Nanobody design against a bacterial HicB family protein

The surface that the nanobody covered on this bacterial HicB family protein consisted of a few strands, their connecting loops and the side of an adjacent helix.

Target sequence: MSYLKYKGYLGTIEPDLETGELFGKLAFIRDLITYEAETLKALEKAFQESVDGYLESCAELGKSPDQPFKGTFNVRISPELHRKAVLASSNSLNAFVSDAIQEKLMRLGA

Starting nanobody: QVQLQESGGGLVQAGGSLRLSCAASGSLSIGAYMGWYRQAPGKEREFVATINSFGRPKYADSVKGRFTISRDNAKNTVYLQMNSLKPEDTAVYYCAVAENYLAFRRGEAGYWGQGTQVTVSS

Predicted complex (target, then binder):
């Protein structure tokens, strides 16, 4: 699945068979921001305009804009796994976890 | 819990102008679409115009160039400036709010106003 990309935001691309138009939304954020157009070229423009408008509207309303994935997240694991991960990481728990995620993804063919 | 209040309808001669307003009470999502449908007697309700909070308008072909939709986000109010009115523009005009463009275009808006009558005499 390919995404449109602009200013750190991702946008979906979906056809609507009832209208024959293209439709999309900003992906991986909580706010629902959509855009539409008749061609892919126009959809990309509508996507970029929607990102700009979203940021401007957030600023006007005093709202922090939602951001897509930035590589920071919270997880809960067993105390035993936490202890083992800390002890096994020689110089960085972040690096250890990042490597583990990458290894798991490679085993899944990602 | 959004309530829509239309105003500005009335009787006008062909070639004239009229401005509709629709105020929304309550909170709208930041990407919500507001706009207008109309229904003439004996006809199905038809799309007229819509605009999101970012100011990107869409129009039905039958009104493009004659009608202008605009929005005041601070007042949660959408306006429809109707110029060069024709007798075929006679209808009840309904304000609507939807979360996204497709929902609005399909007539699947989550909130509808009670409608305001526009009558264009020849």
């Amino acid at each position: 699945m390919s995404y449109l990309k602009y200013k750190g935001y991702l946008g979906t691309i979906e056809p609507d068979l009832e209208t024959g138009e293209l439709f999309g939304k900003l992906a991986f954020i909580r706010d629902l921001i959509t855009y539409e157009a008749e061609t892919l070229k126009a959809l990309e423009k509508a996507f970029q305009e929607s990102v700009d408008g979203y940021l401007e509207s957030c600023a006007e309303l005093g709202k922090s804009p939602d951001q897509p994935f930035k590589g920071t997240f919270n997880v809960r694991i067993s105390p035993e796994l936490h202890r083992k991960a800390v002890l096994a990481s020689s110089n960085s728990l972040n690096a250890f976890v990042s490597d583990a995620i990458q290894e798991k993804l490679m085993r899944l063919g990602a | 819990q959004v309530q829509l209040q239309e105003s500005g309808g009335g009787l006008v001669q062909a070639g004239g102008s009229l401005r509709l307003s629709c105020a929304a009470s309550g909170s709208l999502s930041i990407g919500a679409y507001m706009g207008w449908y109309r229904q003439a007697p004996g006809k199905e309700r038809e799309f007229v115009a819509t605009i999101n909070s970012f100011g990107r308008p869409k129009y039905a072909d039958s009104v493009k160039g004659r009608f202008t939709i605009s929005r005041d986000n601070a007042k949660n109010t959408v306006y429809l400036q109707m110029n060069s009115l024709k007798p075929e523009d006679t209808a009840v005009y309904y304000c609507a709010v939807a979360e996204n463009y497709l929902a609005f275009r399909r007539g699947e808006a989550g909130y509808w106003g009670q409608g305001t009558q526009v009558t264009v005499s020849s």

Numbering runs sequentially along each chain, without an antibody scheme. All structures and binding changes were computed, not measured. In each round, binder residues were substituted in the template, the best design up to that point, and the variant was compared with it.

The first round made two CDR3 substitutions, Tyr101→Leu and Arg106→Ala. Tyr101 had rested against target Glu36, and Arg106 had formed salt bridges with target Asp16 and Glu18. With both substitutions present, the binder's hold was predicted to loosen. The variant could not be placed reliably on the target. Losing the ring, the positive charge or both may have been responsible.

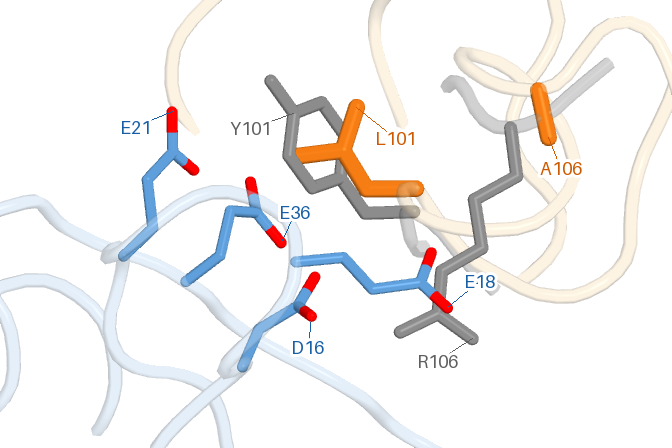
Tyr101→Leu and Arg106→Ala near target Asp16, Glu18, Glu21 and Glu36, with old side chains gray, new ones orange and target residues blue. Dashes in these pictures mark polar contacts in a single prediction; the text counts only contacts that most of the models share.

Phe54→Gly removed a CDR2 ring that had lain against target Ile33 and the helix residues Ser50, Gly53 and Tyr54. The computed call was that binding went down. No dependable complex emerged, probably because glycine left nothing to cover this largely nonpolar patch.

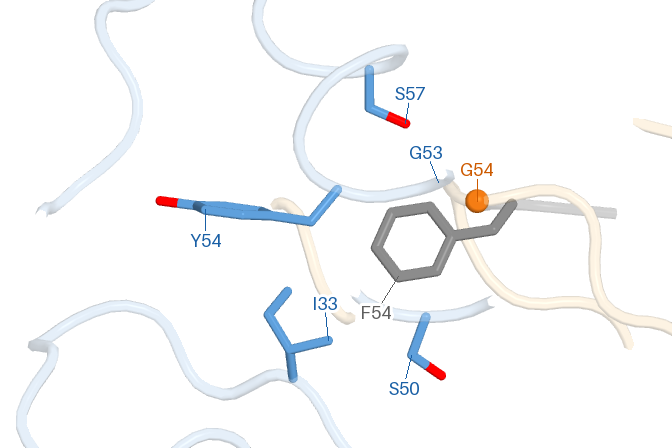
Phe54→Gly near target Ile33, Ser50, Gly53 and Tyr54.

Glu99→Ile, Asn100→Asp and Tyr101→Arg changed consecutive CDR3 residues, which had respectively grazed target Leu32 and contacted target Thr34 and Glu36. In the model, the binder appeared to bind less tightly. Its placement was uncertain, so the loss could not be traced to any one substitution.

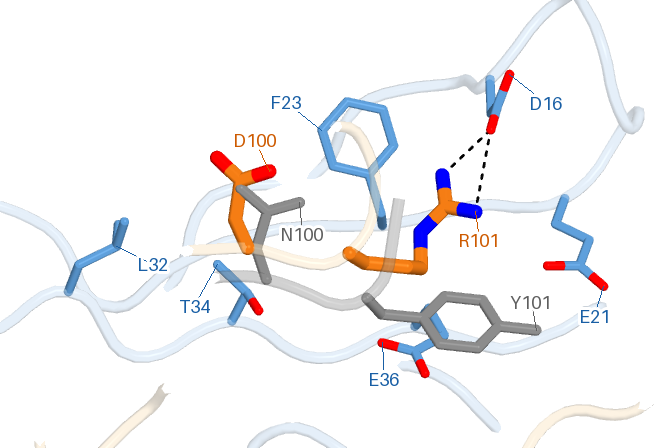
Tyr101→Arg and Asn100→Asp near target Phe23, Thr34 and Glu36.

Phe54→Arg exchanged the ring on target Ile33 and the helix for a long, charged side chain. There was reason to expect weaker binding, and the model again found no convincing arrangement. Since both glycine and arginine fell short, the patch seemed to need hydrophobic bulk.

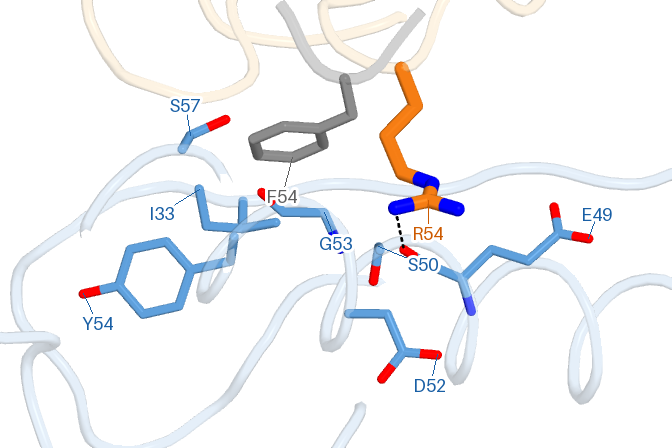
Phe54→Arg near target Ile33, Ser50, Gly53 and Tyr54.

Ile30→Met and Tyr33→Asn altered CDR1. Ile30 had touched target Asp31, Tyr54, Ser57 and Cys58, while Tyr33 had hydrogen-bonded to target Glu36. With this pair, the predicted hold loosened, and no trustworthy structure resulted. Methionine may have fitted less snugly, or asparagine may have been too short to reach the glutamate.

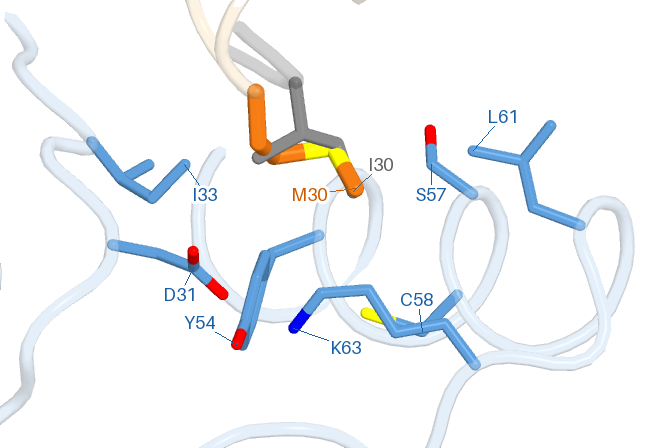
Ile30→Met near target Asp31, Tyr54, Ser57 and Cys58.

Leu102→Arg replaced a CDR3 leucine that had sat against target Asp16 and Phe23. Here the prediction was that binding went up. Arginine kept the Phe23 contact and formed a salt bridge with Asp16, although binder Arg106 lost its own bridge to Asp16 and binder Arg56 lost hydrogen bonds to target Thr34 and Ser50. A hydrocarbon stem with a positive tip probably suited this place, where an aromatic ring adjoins an acid. The variant became the template.

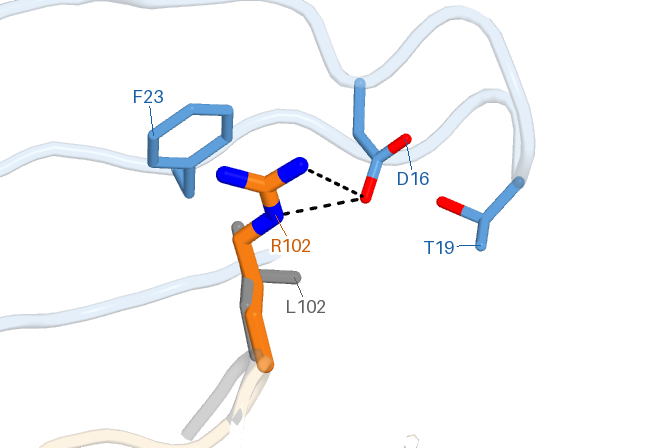
Leu102→Arg near target Asp16, Thr19 and Phe23.

Ser53→Gly, Asn100→Asp and Phe104→Met came next. Ser53 had skimmed target Ser57, Asn100 had contacted target Thr34, and Phe104 had had no lasting partner. The modelled binder appeared to bind more tightly. Contacts at these positions hardly changed, but binder Arg56 recovered its hydrogen bonds and Arg102 added a salt bridge to target Glu14, while Ile30 lost touch with target Leu61. The benefit may have been indirect, and could not be assigned to one substitution. All three were carried forward.

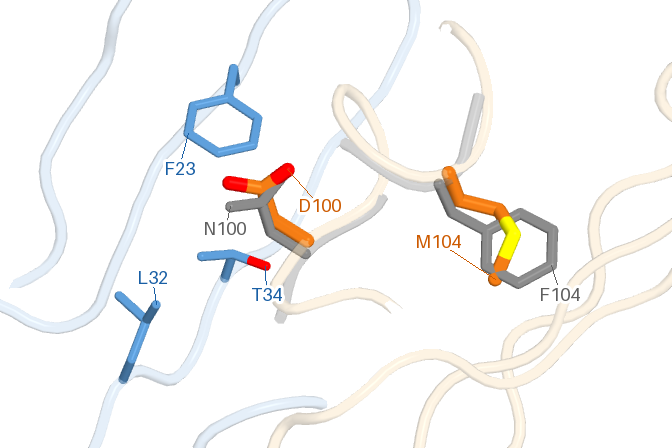
Asn100→Asp and Phe104→Met with target Phe23, Leu32 and Thr34.

Tyr33→Asn, Asp100→Gly and Arg102→Trp replaced, respectively, the hydrogen-bond partner of target Glu36, a contact with target Thr34, and the arginine bridging target Glu14 and Asp16. Binding was expected to be much weaker. Asn33 and Gly100 only brushed Thr34, and Trp102 kept the contact with target Phe23 but neither salt bridge. Binder Arg56 also lost hydrogen bonds, so the cost probably reflected several missing polar links.

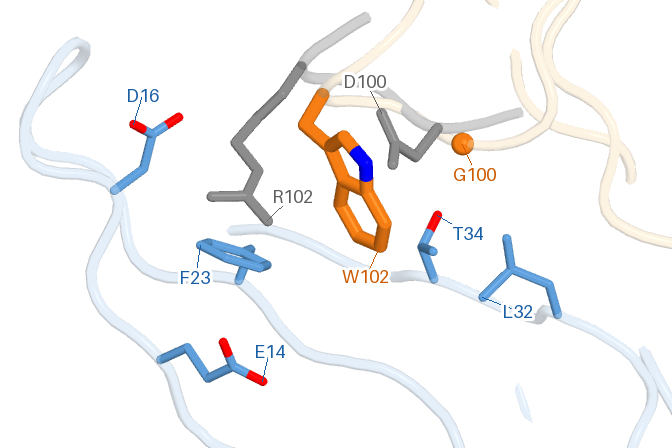
Arg102→Trp and Asp100→Gly near target Glu14, Asp16, Phe23 and Thr34.

Asp100→Trp, Arg102→Asp and Arg106→Gly changed the residue on target Thr34 and both arginines paired with target Glu14, Asp16 and Glu18. With these present, the hold was predicted to loosen sharply. Trp100 spread over target Phe23, Lys25, Leu32 and Thr34, but Gly106 lost contact and Asp102 lay close to the like charge of target Asp16. The extra packing apparently could not offset lost salt bridges and added repulsion.

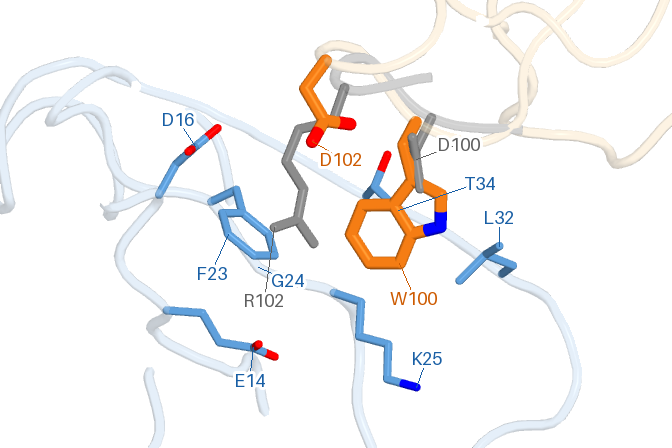
Asp100→Trp and Arg102→Asp near target Glu14, Asp16, Phe23, Lys25, Leu32 and Thr34.

Ser29→Pro and Asn52→Asp involved a CDR1 serine with no persistent target contact and a CDR2 asparagine that had just reached target Thr34. The computed call was that binding rose. Neither new residue engaged the target consistently. Binder Ile30, however, gained contacts with target Ile33, Leu61 and Lys63, while binder Arg56 left target Thr34, Tyr35 and Glu36 and lay along the helix at Ala46, Glu49 and Ser50. Proline may have stiffened CDR1 favorably, though neither substitution was tested alone. Both entered the template.

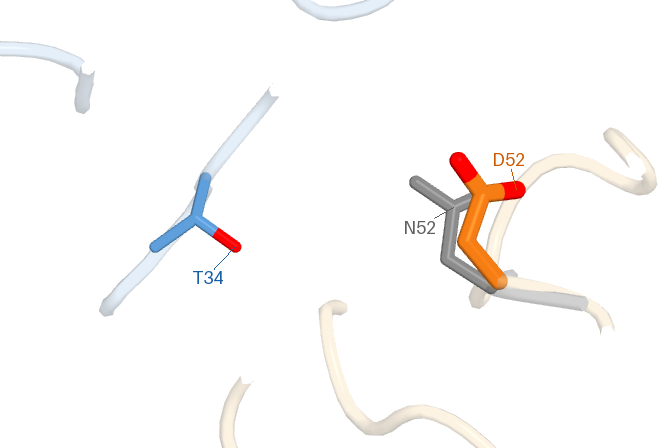
Asn52→Asp near target Thr34.

Tyr101→Arg was then tried by itself, on a ring that now touched target Phe23 as well as Glu36. The binder appeared, in the prediction, to bind far less tightly. Arginine formed salt bridges with target Asp16, Glu21 and Glu36, but the Phe23 contact disappeared, as did the bridge from binder Arg102 to target Glu14. Complementary charge seemed a poor replacement for the fit of the ring.

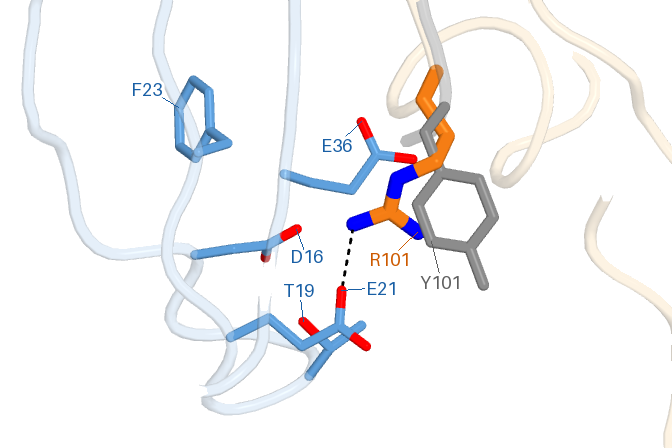
Tyr101→Arg near target Asp16, Glu21, Phe23 and Glu36.

Gly53→Glu added a side chain at a CDR2 position that had no regular contact with the target. There was reason to expect weaker binding. The glutamate hydrogen-bonded to target Ser57, but binder Ile30 shifted from target Leu61 and Lys63 toward Asp31. The new bond may have been worth less than the packing it disturbed.

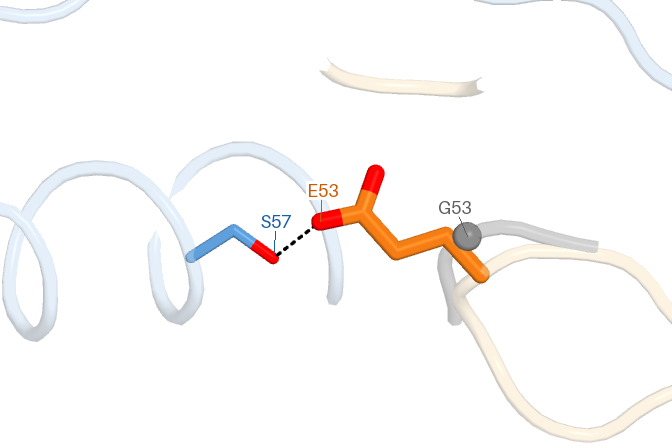
Gly53→Glu near target Ser57.

Tyr101→Val put a small, branched side chain in place of the ring on target Phe23 and Glu36. With valine present, the predicted hold loosened greatly. Val101 still touched both residues, and its backbone hydrogen-bonded to target Thr34, but binder Tyr33 lost its grip on Glu36. As with arginine, neighboring contacts suffered, suggesting that Tyr101 helped position the residues around it.

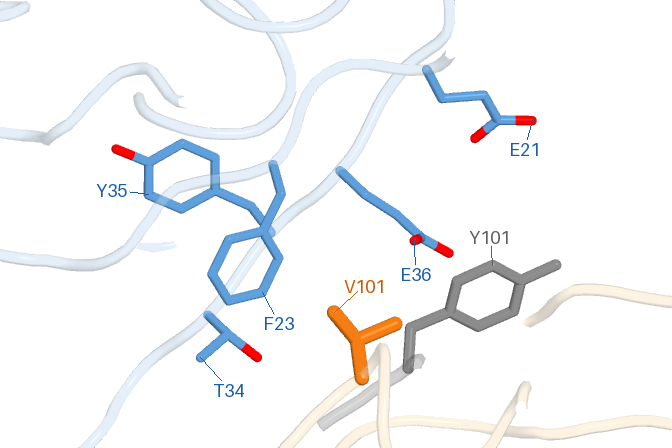
Tyr101→Val near target Phe23, Thr34 and Glu36.

Tyr33→Arg, Phe54→Arg and Arg102→Ala touched every CDR. Tyr33 had bonded to target Glu36, Phe54 had covered target Ile33 and the helix, and Arg102 had engaged target Glu14 and Phe23. The model's call was a steep drop in binding, with no credible complex. Phe54→Arg had already been unfavorable alone, but its share here was unknown.

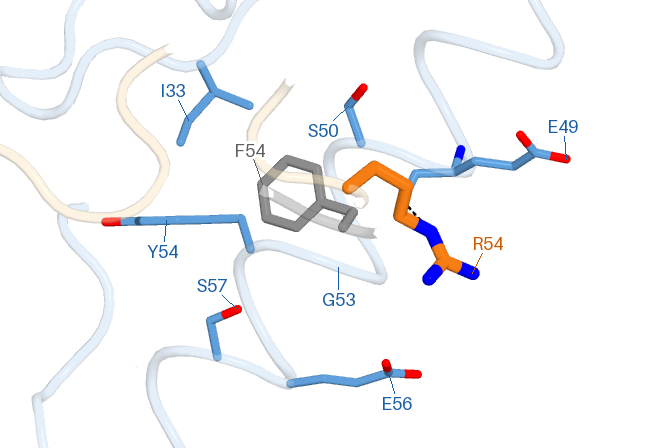
Phe54→Arg near target Ile33, Glu49, Ser50, Gly53 and Tyr54.

Arg56→Ser, Tyr101→Thr and Arg106→His followed. Arg56 had bonded to the backbone of target Ala46 and to Glu49 and Ser50, Tyr101 had touched target Phe23 and Glu36, and Arg106 had paired with target Asp16. The modelled binder appeared to bind much less tightly. Ser56 fell out of contact, Thr101 hydrogen-bonded to target Thr34 and Glu36, and His106 to target Asp16 and Glu18. These bonds probably could not make up for the missing ring and salt bridges, and binder Tyr33 again lost its bond to Glu36.

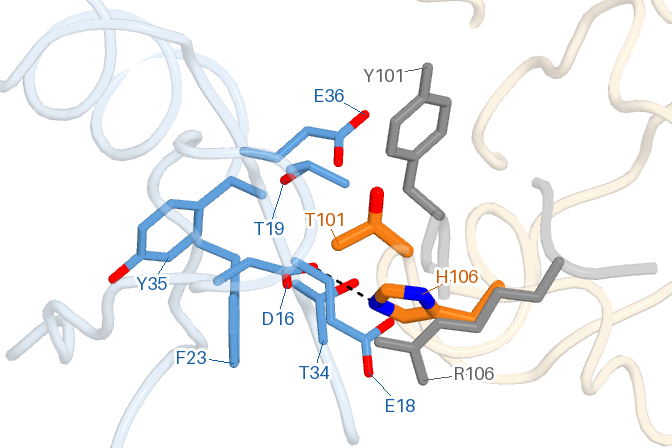
Tyr101→Thr and Arg106→His near target Asp16, Glu18, Phe23, Thr34 and Glu36.

Ala32→Ser added a hydroxyl to a CDR1 residue with no sustained target contact. Binding was expected to be neither stronger nor weaker. Serine also stayed clear of the target, which probably explained the indifference, and the template kept alanine.

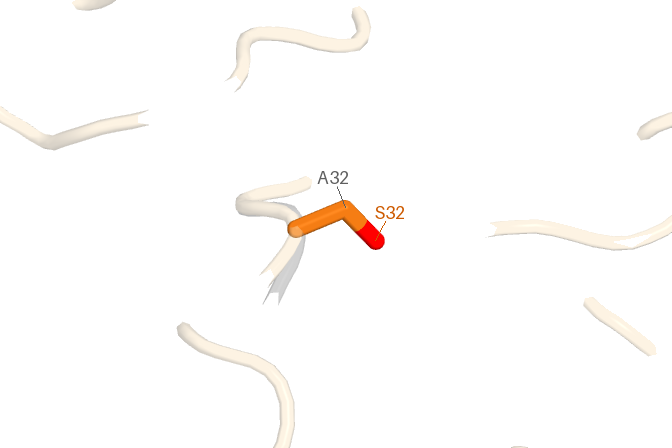
Ala32→Ser, with no target residue close enough to be drawn.

Asp100→Gln replaced the acid resting on target Thr34 with a longer, neutral amide. With glutamine present, the hold was predicted to stay about the same. The Thr34 contact persisted, although binder Tyr101 lost target Phe23 and binder Arg102 lost target Glu14. The contacts did not explain why those losses cost so little. Negative charge seemed dispensable at this position, but aspartate was retained.

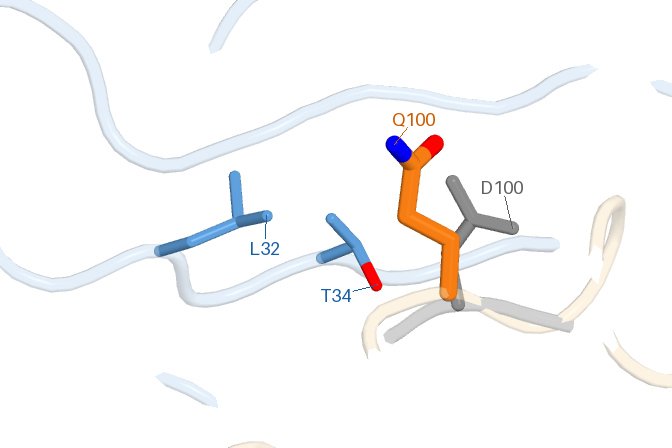
Asp100→Gln near target Leu32 and Thr34.

Tyr33→Ile and Tyr101→Lys replaced both tyrosines that met target Glu36. The computed call was that binding fell heavily. The binder's Ile33 only grazed target Thr34, while Lys101 touched Glu36 without a salt bridge and no longer contacted target Phe23. Binder Arg106 also lost target Asp16. Neither side chain seemed able to reproduce a tyrosine's fit.

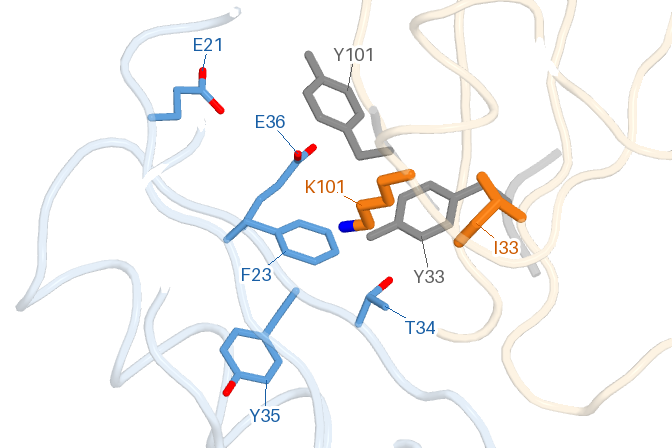
Tyr101→Lys and Tyr33→Ile near target Phe23, Thr34 and Glu36.

Ile30→Val, Gly31→Leu and Arg102→Tyr were made together. Ile30 had nestled among target Ile33, Tyr54, Ser57, Leu61 and Lys63, Gly31 had skimmed target Leu32 and Ile33, and Arg102 had engaged target Glu14 and Phe23. The binder appeared, by computation, to bind far less tightly, and could not be positioned with any certainty. Reduced packing, crowding at position 31 and the lost charge were all plausible causes.

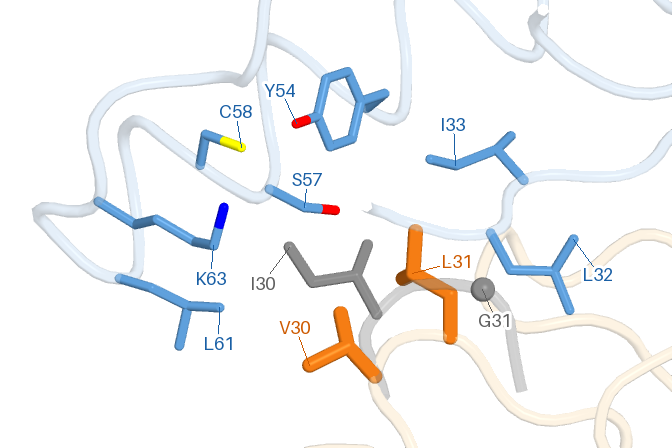
Ile30→Val and Gly31→Leu near target Leu32, Ile33, Tyr54, Ser57 and Leu61.

The best design overall carried Ser29→Pro, Asn52→Asp, Ser53→Gly, Asn100→Asp, Leu102→Arg and Phe104→Met. Its interface was modelled confidently, and its predicted binding was far better than that of the start.

Best design: QVQLQESGGGLVQAGGSLRLSCAASGSLPIGAYMGWYRQAPGKEREFVATIDGFGRPKYADSVKGRFTISRDNAKNTVYLQMNSLKPEDTAVYYCAVAEDYRAMRRGEAGYWGQGTQVTVSS

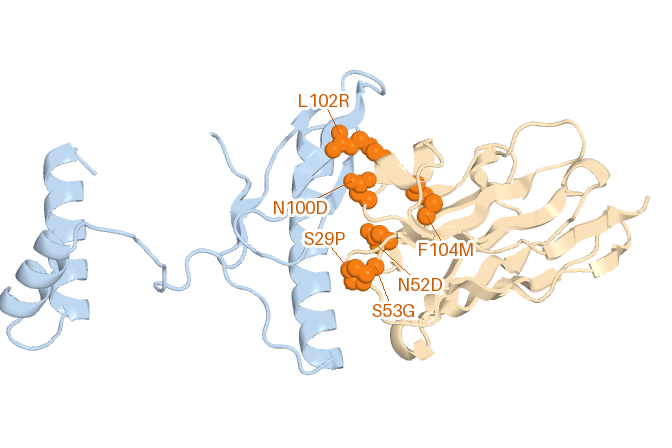
The whole final complex, with the target pale blue, the binder pale orange and side chains that differ from the start as orange spheres.

The predictions favored hydrophobic side chains against target Ile33 and the helix, namely binder Phe54 and, on less direct evidence, Ile30. On the strands they favored binder Tyr101 against target Phe23 and Glu36, with binder Tyr33 hydrogen-bonded to Glu36. Positive charge suited the surrounding acids: binder Arg102 paired with target Glu14, Arg106 with Asp16, Lys58 with Glu36, and Arg56 with Glu49. Of these charges, only Arg102 was supported by a single substitution. Binder position 32 tolerated serine, and position 100 tolerated glutamine. The predictions argued against replacing Phe54 or Tyr101, even to gain salt bridges, against glutamate at binder position 53, and against combinations that removed Tyr33 or the interface arginines.